# Nanobody contacts on an SRPBCC domain-containing protein

## The starting design

The starting design was a 124-residue nanobody (VHH) that sat against a largely β-strand surface of an SRPBCC domain-containing protein from Priestia. All structures here, and all changes in binding, were predicted by computation rather than measured.

Target sequence, possibly one domain of the protein: MLAAVEKKEDGYIATYNRSLNHSVEKAWDTITKKDKLQKWMSNLEVVDLRKGGTIKFNMNDGTGNSFDISILDFEEQSYLQYEWGEGWVQFELSPKDDGCLLVLKEYIPRL

Starting nanobody: QVQLQESGGGLVQAGGSLRLSCAASGRTRGLAGMGWFRQAPGKEREFVAAVNFLLDTTYYADSVKGRFTISRDNAKNTVFLQMNSLKPEDTAVYYCAGTTSIFGSFLAEIMQYWGKGTQVTVSS

Computed backbone of the complex, before any changes:
């Protein structure tokens, strides 16, 4: 997966495009539903899917510890943006042909 | 703040092996990957190997595939680089680097944390 990297004032935005053979609805479930998300990103669980809501990060280090991540922006079956580190990550979905286009973005702060 | 500390560098004969370690300490929450870059005299810094902590995937530069192995201690923010079948062209300062990038873009300009480097010298 090739990233397009754009320099910003205090960091970088990396953008990844991926065409999926799945509908927007199925792709959305893969990034938001616990049983589907944990198949490819087992540390994360969406607890409260709304703007200002919560994603739980499970440490998976044998301690049972976790911490909360804030959802910065959200629109059902369209996009989900949440805090990550001192930046953010974003999933965007749109219909494309018989499937959908997934655009992944991440803001990576420069220290 | 995250601090990265390399160890394990040194002098070794061609064909030999070395194992580098990099320990991350400090505020490691959100650290999503770590890797190794190297810089030989008169050359630009180049990617060597990396591991994505969330996707559990590893990546290697073509020049080291089959000879180097990157691994991680799951309980401790530490990565290792096992370097086998070393060649004189592997001589460089090896830098540990860390990123919050979830999707594994191991481009040097977006790595956020850097160690001070450890010298690896491979003699003929």
């Amino acid at each position: 997966m090739l990233a397009a990297v754009e320099k910003k004032e205090d960091g970088y935005i990396a953008t990844y495009n991926r065409s999926l053979n799945h509908s927007v609805e199925k792709a959305w479930d893969t990034i938001t539903k616990k049983d589907k998300l944990q198949k490819w990103m087992s540390n994360l669980e969406v607890v409260d899917l709304r703007k200002g809501g919560t994603i739980k990060f499970n440490m998976n280090d044998g301690t049972g510890n976790s911490f909360d991540i804030s959802i910065l922006d959200f629109e059902e079956q369209s996009y989900l943006q949440y805090e990550w580190g001192e930046g953010w990550v974003q999933f965007e979905l749109s219909p494309k042909d018989d499937g959908c286009l997934l655009v992944l973005k991440e803001y990576i702060p420069r220290l | 703040q995250v601090q990265l500390q390399e160890s394990g560098g040194g002098l070794v004969q061609a064909g030999g092996s070395l194992r580098l370690s990099c320990a991350a300490s400090g505020r490691t929450r959100g650290l999503a990957g770590m890797g190794w870059f190297r810089q030989a005299p008169g050359k630009e810094r180049e990617f060597v190997a990396a591991v994505n902590f969330l996707l559990d995937t590893t990546y290697y530069a073509d020049s080291v595939k089959g000879r180097f192995t990157i691994s991680r201690d799951n309980a401790k923010n530490t990565v290792f680089l096992q370097m086998n079948s070393l060649k004189p062209e592997d001589t460089a300062v090896y830098y540990c680097a860390g990123t919050t990038s979830i999707f594994g873009s191991f481009l040097a300009e977006i790595m956020q944390y850097w160690g001070k480097g450890t010298q690896v010298t491979v003699s003929s």

Numbering runs sequentially along each chain and follows no antibody scheme. CDR3 supplied most of the interface. Its I102 and F103 lay among hydrophobic target side chains, S101 hydrogen-bonded to target E106, and E109, I110, Q112 and Y113 lined the region around target Y12, I108 and L111. From CDR2, L54 reached target N43, F57 and W84. In CDR1, R29 rested on target F67, and G30 made a backbone hydrogen bond to target W84.

Each mutant was made from the running best, initially this design, and compared with it.

## CDR3 along the target's strands

F103→M replaced a binder ring that lay against target Y16, V89, F91, L104 and E106. The mutant was predicted to bind worse and was dropped. Methionine kept only target Y16 and L104, although binder S101 gained a hydrogen bond to that tyrosine. A thin, flexible chain probably could not fill the site as a broad aromatic ring did.

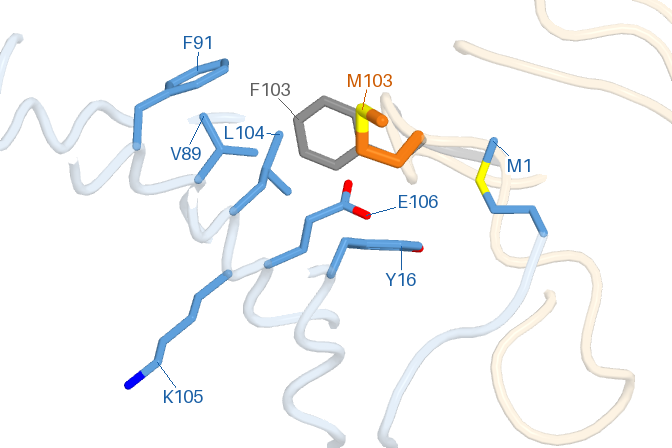
F103→M, with the old side chain in gray, the new one in orange, and target residues including Y16, F91 and L104 in blue. The close-ups each come from a single predicted structure, whose polar contacts are dashed; only those that persist from model to model count as bonds in the text.

Binder Y113, at the end of CDR3, leaned on target L111. With Y113→R, predicted binding was about the same, so tyrosine stayed. Arginine rested on the same leucine, which suggests that its aliphatic stem could provide what the ring had.

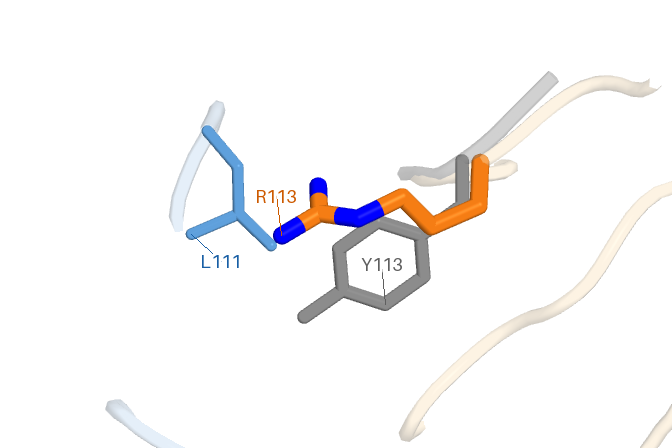
Y113→R beside target L111.

E109→T shortened a binder side chain that lay on target Y12 and removed its charge. The predicted effect was neutral, and the running best stood. Threonine only grazed the tyrosine, so the original contact probably contributed little.

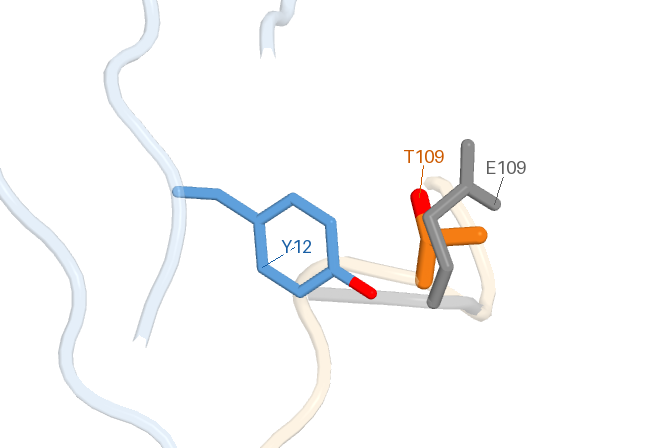
E109→T next to target Y12.

F103→W put a larger ring where the binder's phenylalanine met target Y16, V89, F91, L104 and E106. This mutant was predicted to bind about as well and was not adopted. Tryptophan kept all that packing except against Y16 and added a backbone hydrogen bond to target E106, while binder I102 lost target M41 and V89. The site seemed to accept another aromatic residue, with any gain perhaps offset next door.

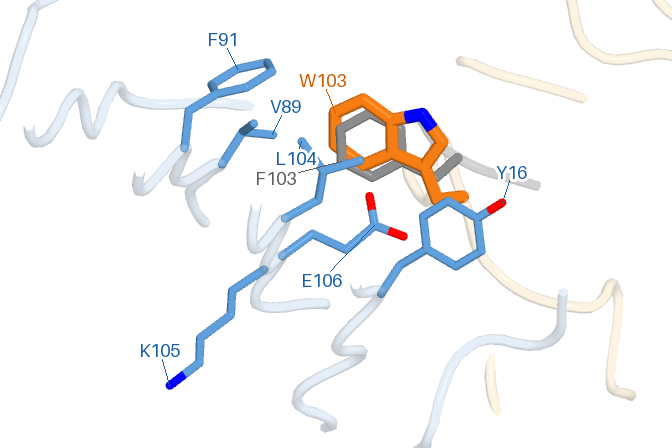
F103→W among target Y16, V89, F91, L104 and E106.

Binder I102 nestled against target M41, W84 and V89, with a backbone hydrogen bond to E106. I102→R was predicted to weaken binding and was discarded. Arginine retained those contacts and hydrogen-bonded to target Y82, and binder F103 gained a backbone bond to target E106. However, the nanobody shifted: its L54 left target F57 and W84, and its F103 left target F91. Accommodating a long, charged chain in hydrophobic surroundings apparently cost more than the new bonds returned.

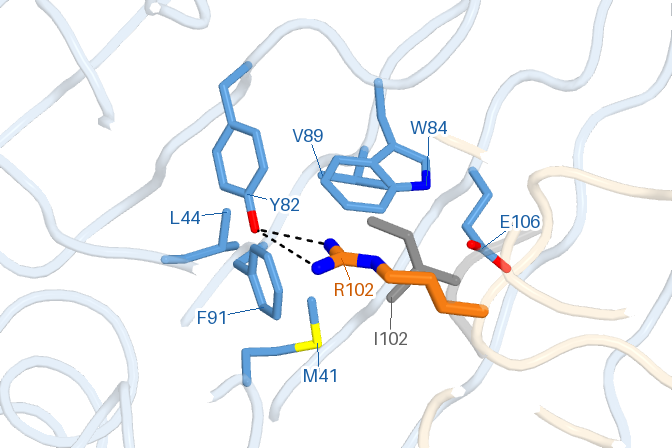
I102→R with target M41, Y82, W84, V89 and E106.

T99→I made a binder residue at the fringe of target I108 more hydrophobic. Predicted binding hardly changed, and threonine remained. Isoleucine did settle against I108, and binder E109 gained a backbone hydrogen bond to target Y12. The contacts do not explain why these additions brought no benefit.

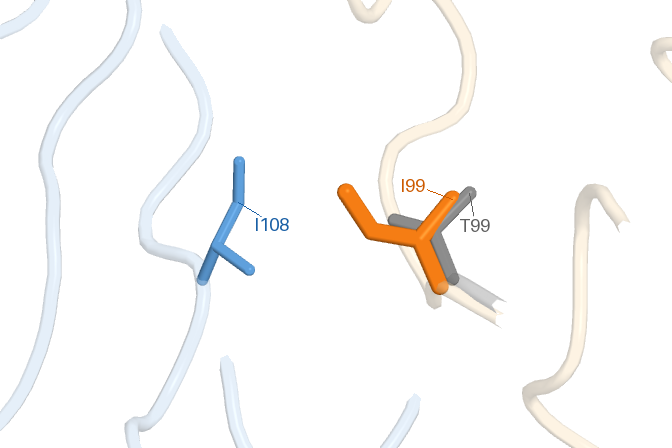
T99→I near target I108.

S101→T added a methyl group to the binder serine that hydrogen-bonded to target E106 and touched I108. The modelled interface deteriorated, so serine was retained. Threonine still touched I108 but lost the bond to E106, and a new backbone bond from binder F103 to that glutamate did not compensate. The branch may have kept the hydroxyl from pointing at its partner.

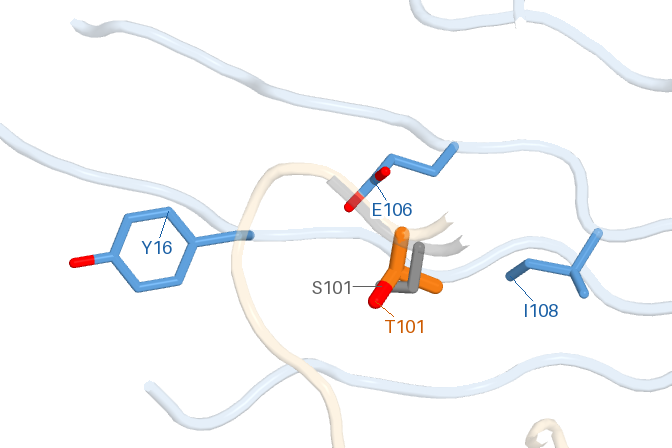
S101→T alongside target Y16, E106 and I108.

## CDR2 beside target W84

L54→Q introduced a polar amide where the binder's leucine contacted target N43, F57 and W84. The predicted effect was negative, and the replacement was set aside. Glutamine gave up those partners and lay against target M41 instead. An amide, which is costly to strip of water, was probably a poor match for the aromatic surface.

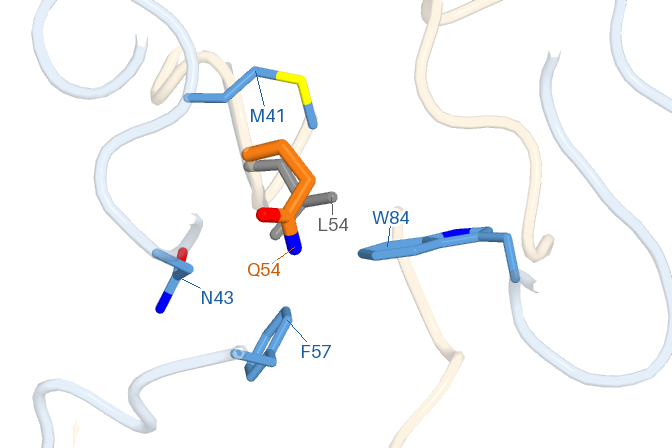
L54→Q with target M41, N43, F57 and W84.

## The middle of CDR3 and the edge of CDR1

Binder S105 hydrogen-bonded to target Y16, and S105→P exchanged its hydroxyl for a rigid ring. Predicted binding stayed level, leaving the running best unchanged. Proline pressed against target A3 and Y16. Binder F103 also reached target W40, and binder F103 and E109 gained backbone bonds to target E106 and Y12, respectively. The serine's bond was either dispensable or balanced by these additions.

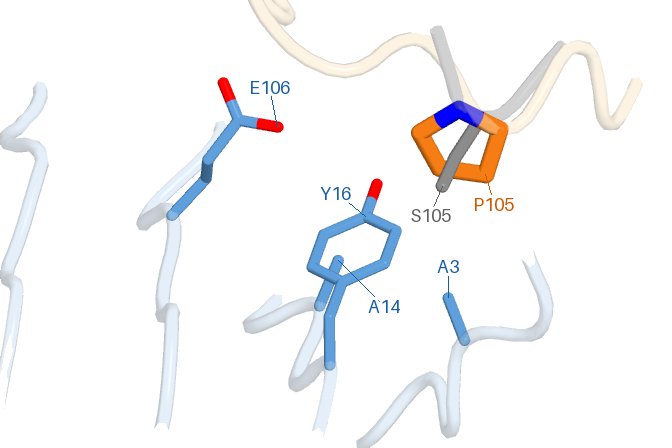
S105→P near target A3, A14, Y16 and E106.

G104→P placed proline at a binder glycine that only brushed target Y16. The mutant was predicted to bind far worse and was dropped. It could not be placed reliably on the target, so no new contacts could be assigned. Glycine permits backbone angles that proline forbids, and the loop may have needed them to present I102 and F103.

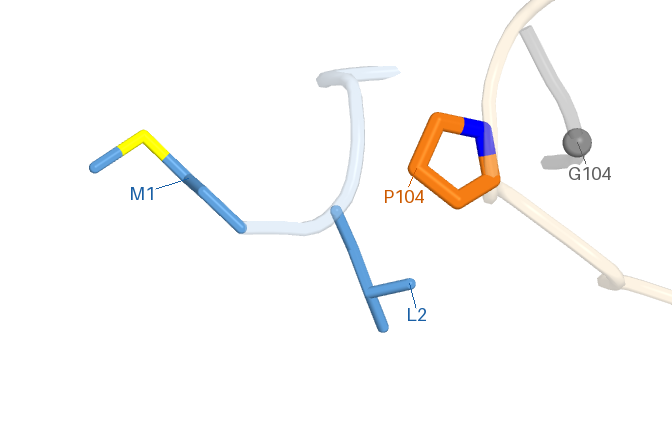
G104→P with target M1 and L2.

F103→L offered target Y16, V89, F91, L104 and E106 a branched aliphatic chain in place of the binder's ring. Predicted binding was weaker, and phenylalanine stayed. No dependable bound arrangement emerged. Taken with the methionine and tryptophan results, this suggested that hydrophobicity alone was insufficient and that the site preferred a large, flat ring.

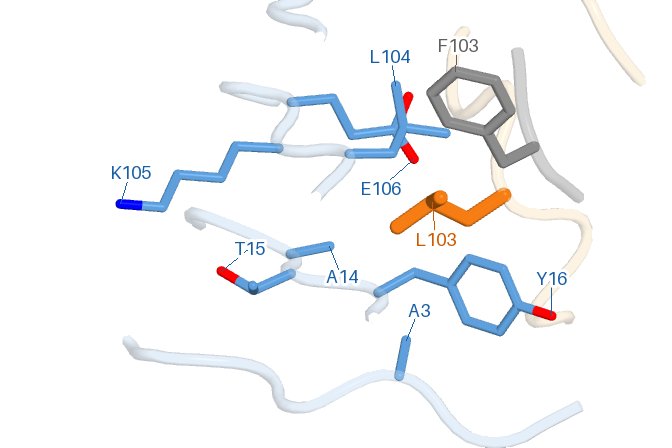
F103→L with target residues including Y16, L104 and E106.

In CDR1, R27→K changed the shape of a positively charged binder residue that had only glancing contact with target E86. The predicted effect was negligible, so arginine was kept. Lysine formed a salt bridge with E86, but such pairs often yield little where water competes for both charges, as may have happened here.

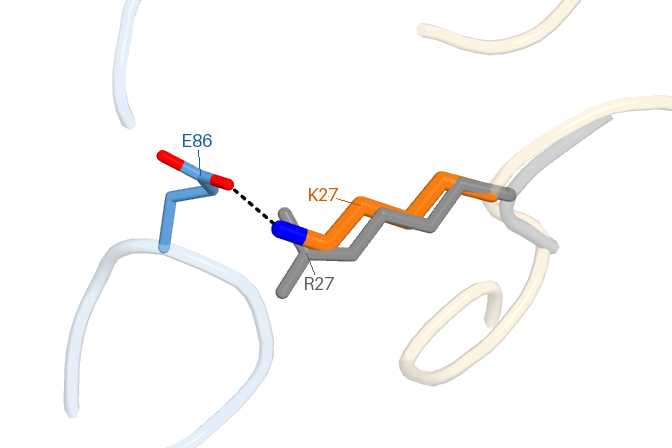
R27→K beside target E86.

S105→Y put a bulky phenol in place of the binder hydroxyl bonded to target Y16. The replacement was predicted to weaken binding and was not kept. Tyrosine lost that bond and merely skimmed target M1, though binder F103 gained a backbone bond to target E106. Unlike the compact proline, it offered no packing on Y16 in exchange, perhaps because it was too large to fit there.

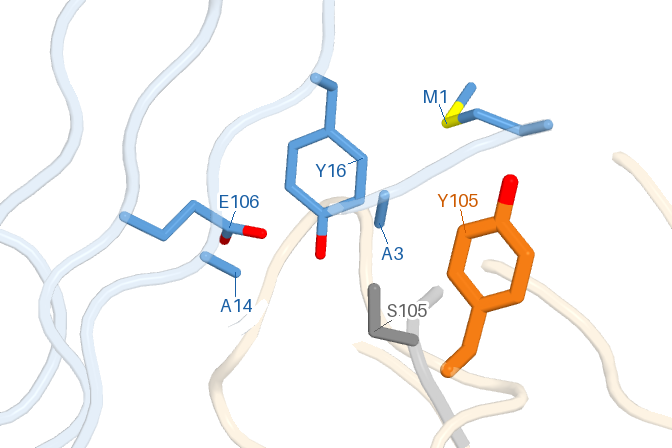
S105→Y near target M1, A3 and Y16.

## CDR3 around target E106 and I108

S101→K brought a positive charge to the binder position that bonded to target E106 and touched I108. The mutant was predicted to bind much like the running best, which was retained. Lysine kept I108, formed a salt bridge with E106 and hydrogen-bonded to target Y16. Binder F103 gained target W40 and backbone bonds to Y16 and E106, while binder I102 lost target V89. Serine and lysine both engaged the glutamate and threonine did not, so that polar link seemed to matter more than size.

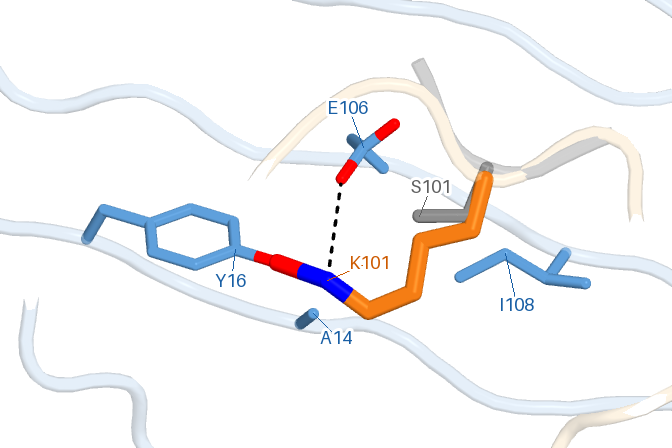
S101→K among target A14, Y16, E106 and I108.

I110→L moved the branch point of a binder side chain resting on target Y12. The modelled interface improved, and this mutant became the running best. Leucine kept Y12 and also reached target V5 and I108. Along the loop, binder F103 gained target W40 and a backbone bond to E106, binder G104 gained a backbone bond to target Y16, and binder I102 lost target V89. Because the F103 gains had also appeared in neutral mutants, leucine's closer fit to the hydrophobic patch seemed the likelier cause.

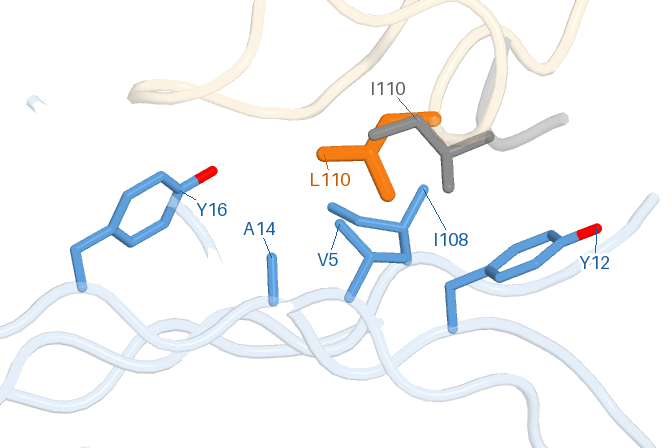
I110→L with target V5, Y12, A14 and I108.

## CDR2 and CDR1 around target M41 and W84

In the running best, now carrying L110, binder L55 lay against target W40 and M41. Adding L55→F had a negative predicted effect, so leucine stayed. Phenylalanine kept the same partners, but binder L54 lost target M41, and binder F103 lost target W40 while picking up M1. The larger ring may have disturbed the packing around it.

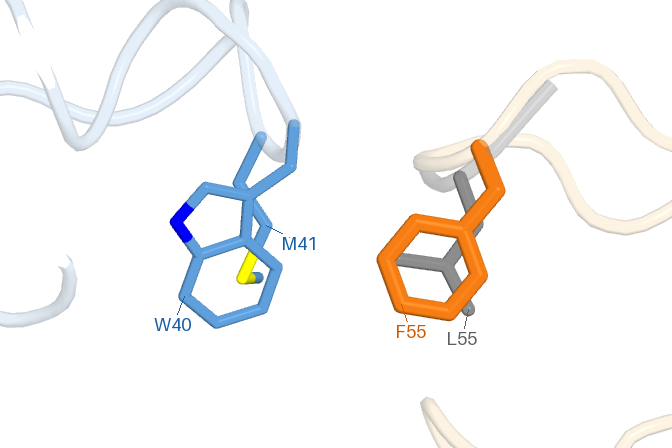
L55→F beside target W40 and M41.

L54→G removed the binder side chain that, in this background, contacted target M41, F57 and W84. Predicted binding was much weaker, and the mutant was discarded. Glycine made only marginal contact with target W40. Binder L55 and F103 both lost W40, and binder S101 lost target I108; fresh packing by binder I102, S105 and E109 did not make up the difference. The leucine probably served as an anchor that also helped seat its neighbours.

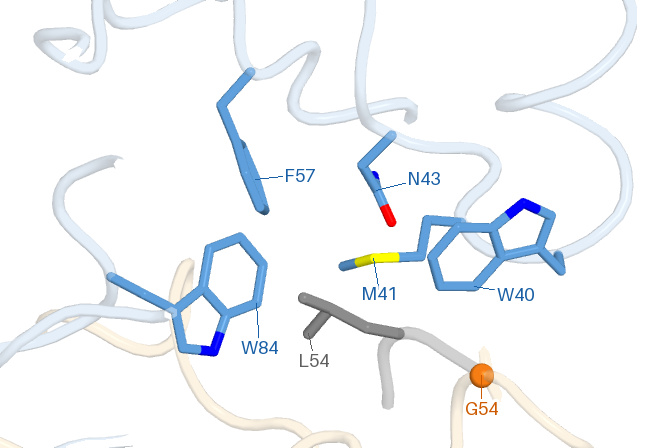
L54→G with target W40, M41, N43, F57 and W84.

L54→F enlarged the same binder residue against target M41, F57 and W84. The mutant was predicted to bind worse, leaving the running best in place. Phenylalanine touched the same residues, so the contacts alone give no explanation. With glutamine and glycine also disfavored, the position appeared to call for leucine's size and shape as well as its hydrophobicity.

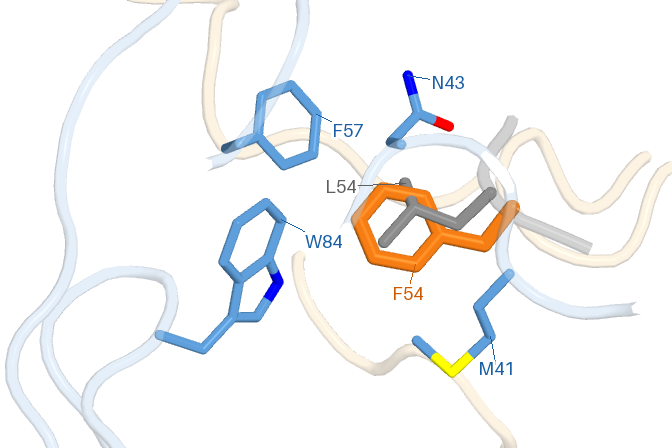
L54→F among target M41, N43, F57 and W84.

G30→F added an aromatic side chain in CDR1, where the binder's glycine made a backbone hydrogen bond to target W84. The replacement was predicted to strengthen binding and joined L110 in the running best. The hydrogen bond was gone, but the ring lay against target F67, W84 and G85, and binder L54 traded target M41 for N43. Covering this partly aromatic surface probably outweighed the lost bond.

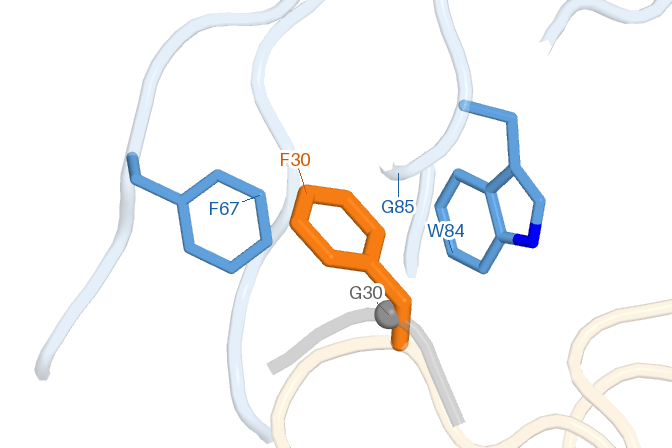
G30→F beside target F67, W84 and G85.

## The interface as a whole

The best design overall carried G30→F/I110→L. It was predicted to bind far better than the starting design, although confidence in its modelled interface was only moderate.

Final nanobody: QVQLQESGGGLVQAGGSLRLSCAASGRTRFLAGMGWFRQAPGKEREFVAAVNFLLDTTYYADSVKGRFTISRDNAKNTVFLQMNSLKPEDTAVYYCAGTTSIFGSFLAELMQYWGKGTQVTVSS

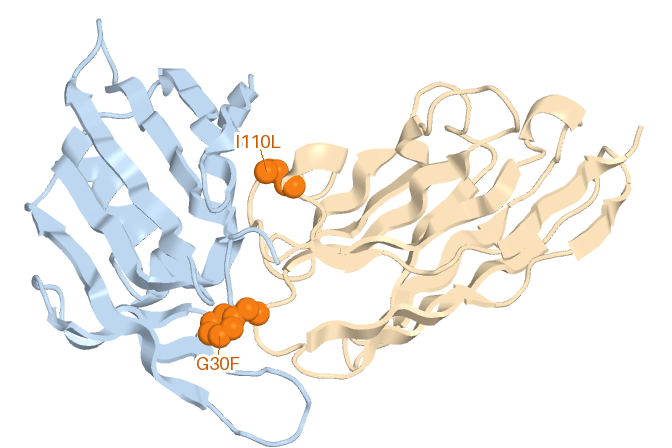
The final complex, with the target in pale blue, the binder in pale orange, and the side chains of G30→F/I110→L as orange spheres.

The predictions favored a binder built around well-fitted hydrophobic side chains. Binder position 103 needed an aromatic ring, phenylalanine or tryptophan, against target F91 and L104. Leucine was preferred at binder position 54, against target F57 and W84, and at 110, where it finally lay on target Y12, A14 and I108. Phenylalanine at binder position 30 extended the packing over target F67 and W84. In support, the binder did best with isoleucine at 102, leucine at 55, glycine at 104, a compact residue at 105, and a side chain at 101 able to bond with target E106.

The predictions disfavored methionine or leucine at binder position 103, arginine at 102, threonine at 101, glutamine at 54, and bulky rings at 54, 55 or 105. Proline at 104 and loss of the side chain at 54 were the costliest changes. The replacements tried at binder positions 27, 99, 109 and 113 made little difference, even when they added a salt bridge or new packing. Predicted binding improved where a nonpolar side chain covered more of the target's hydrophobic surface while binder L54 and F103 stayed seated.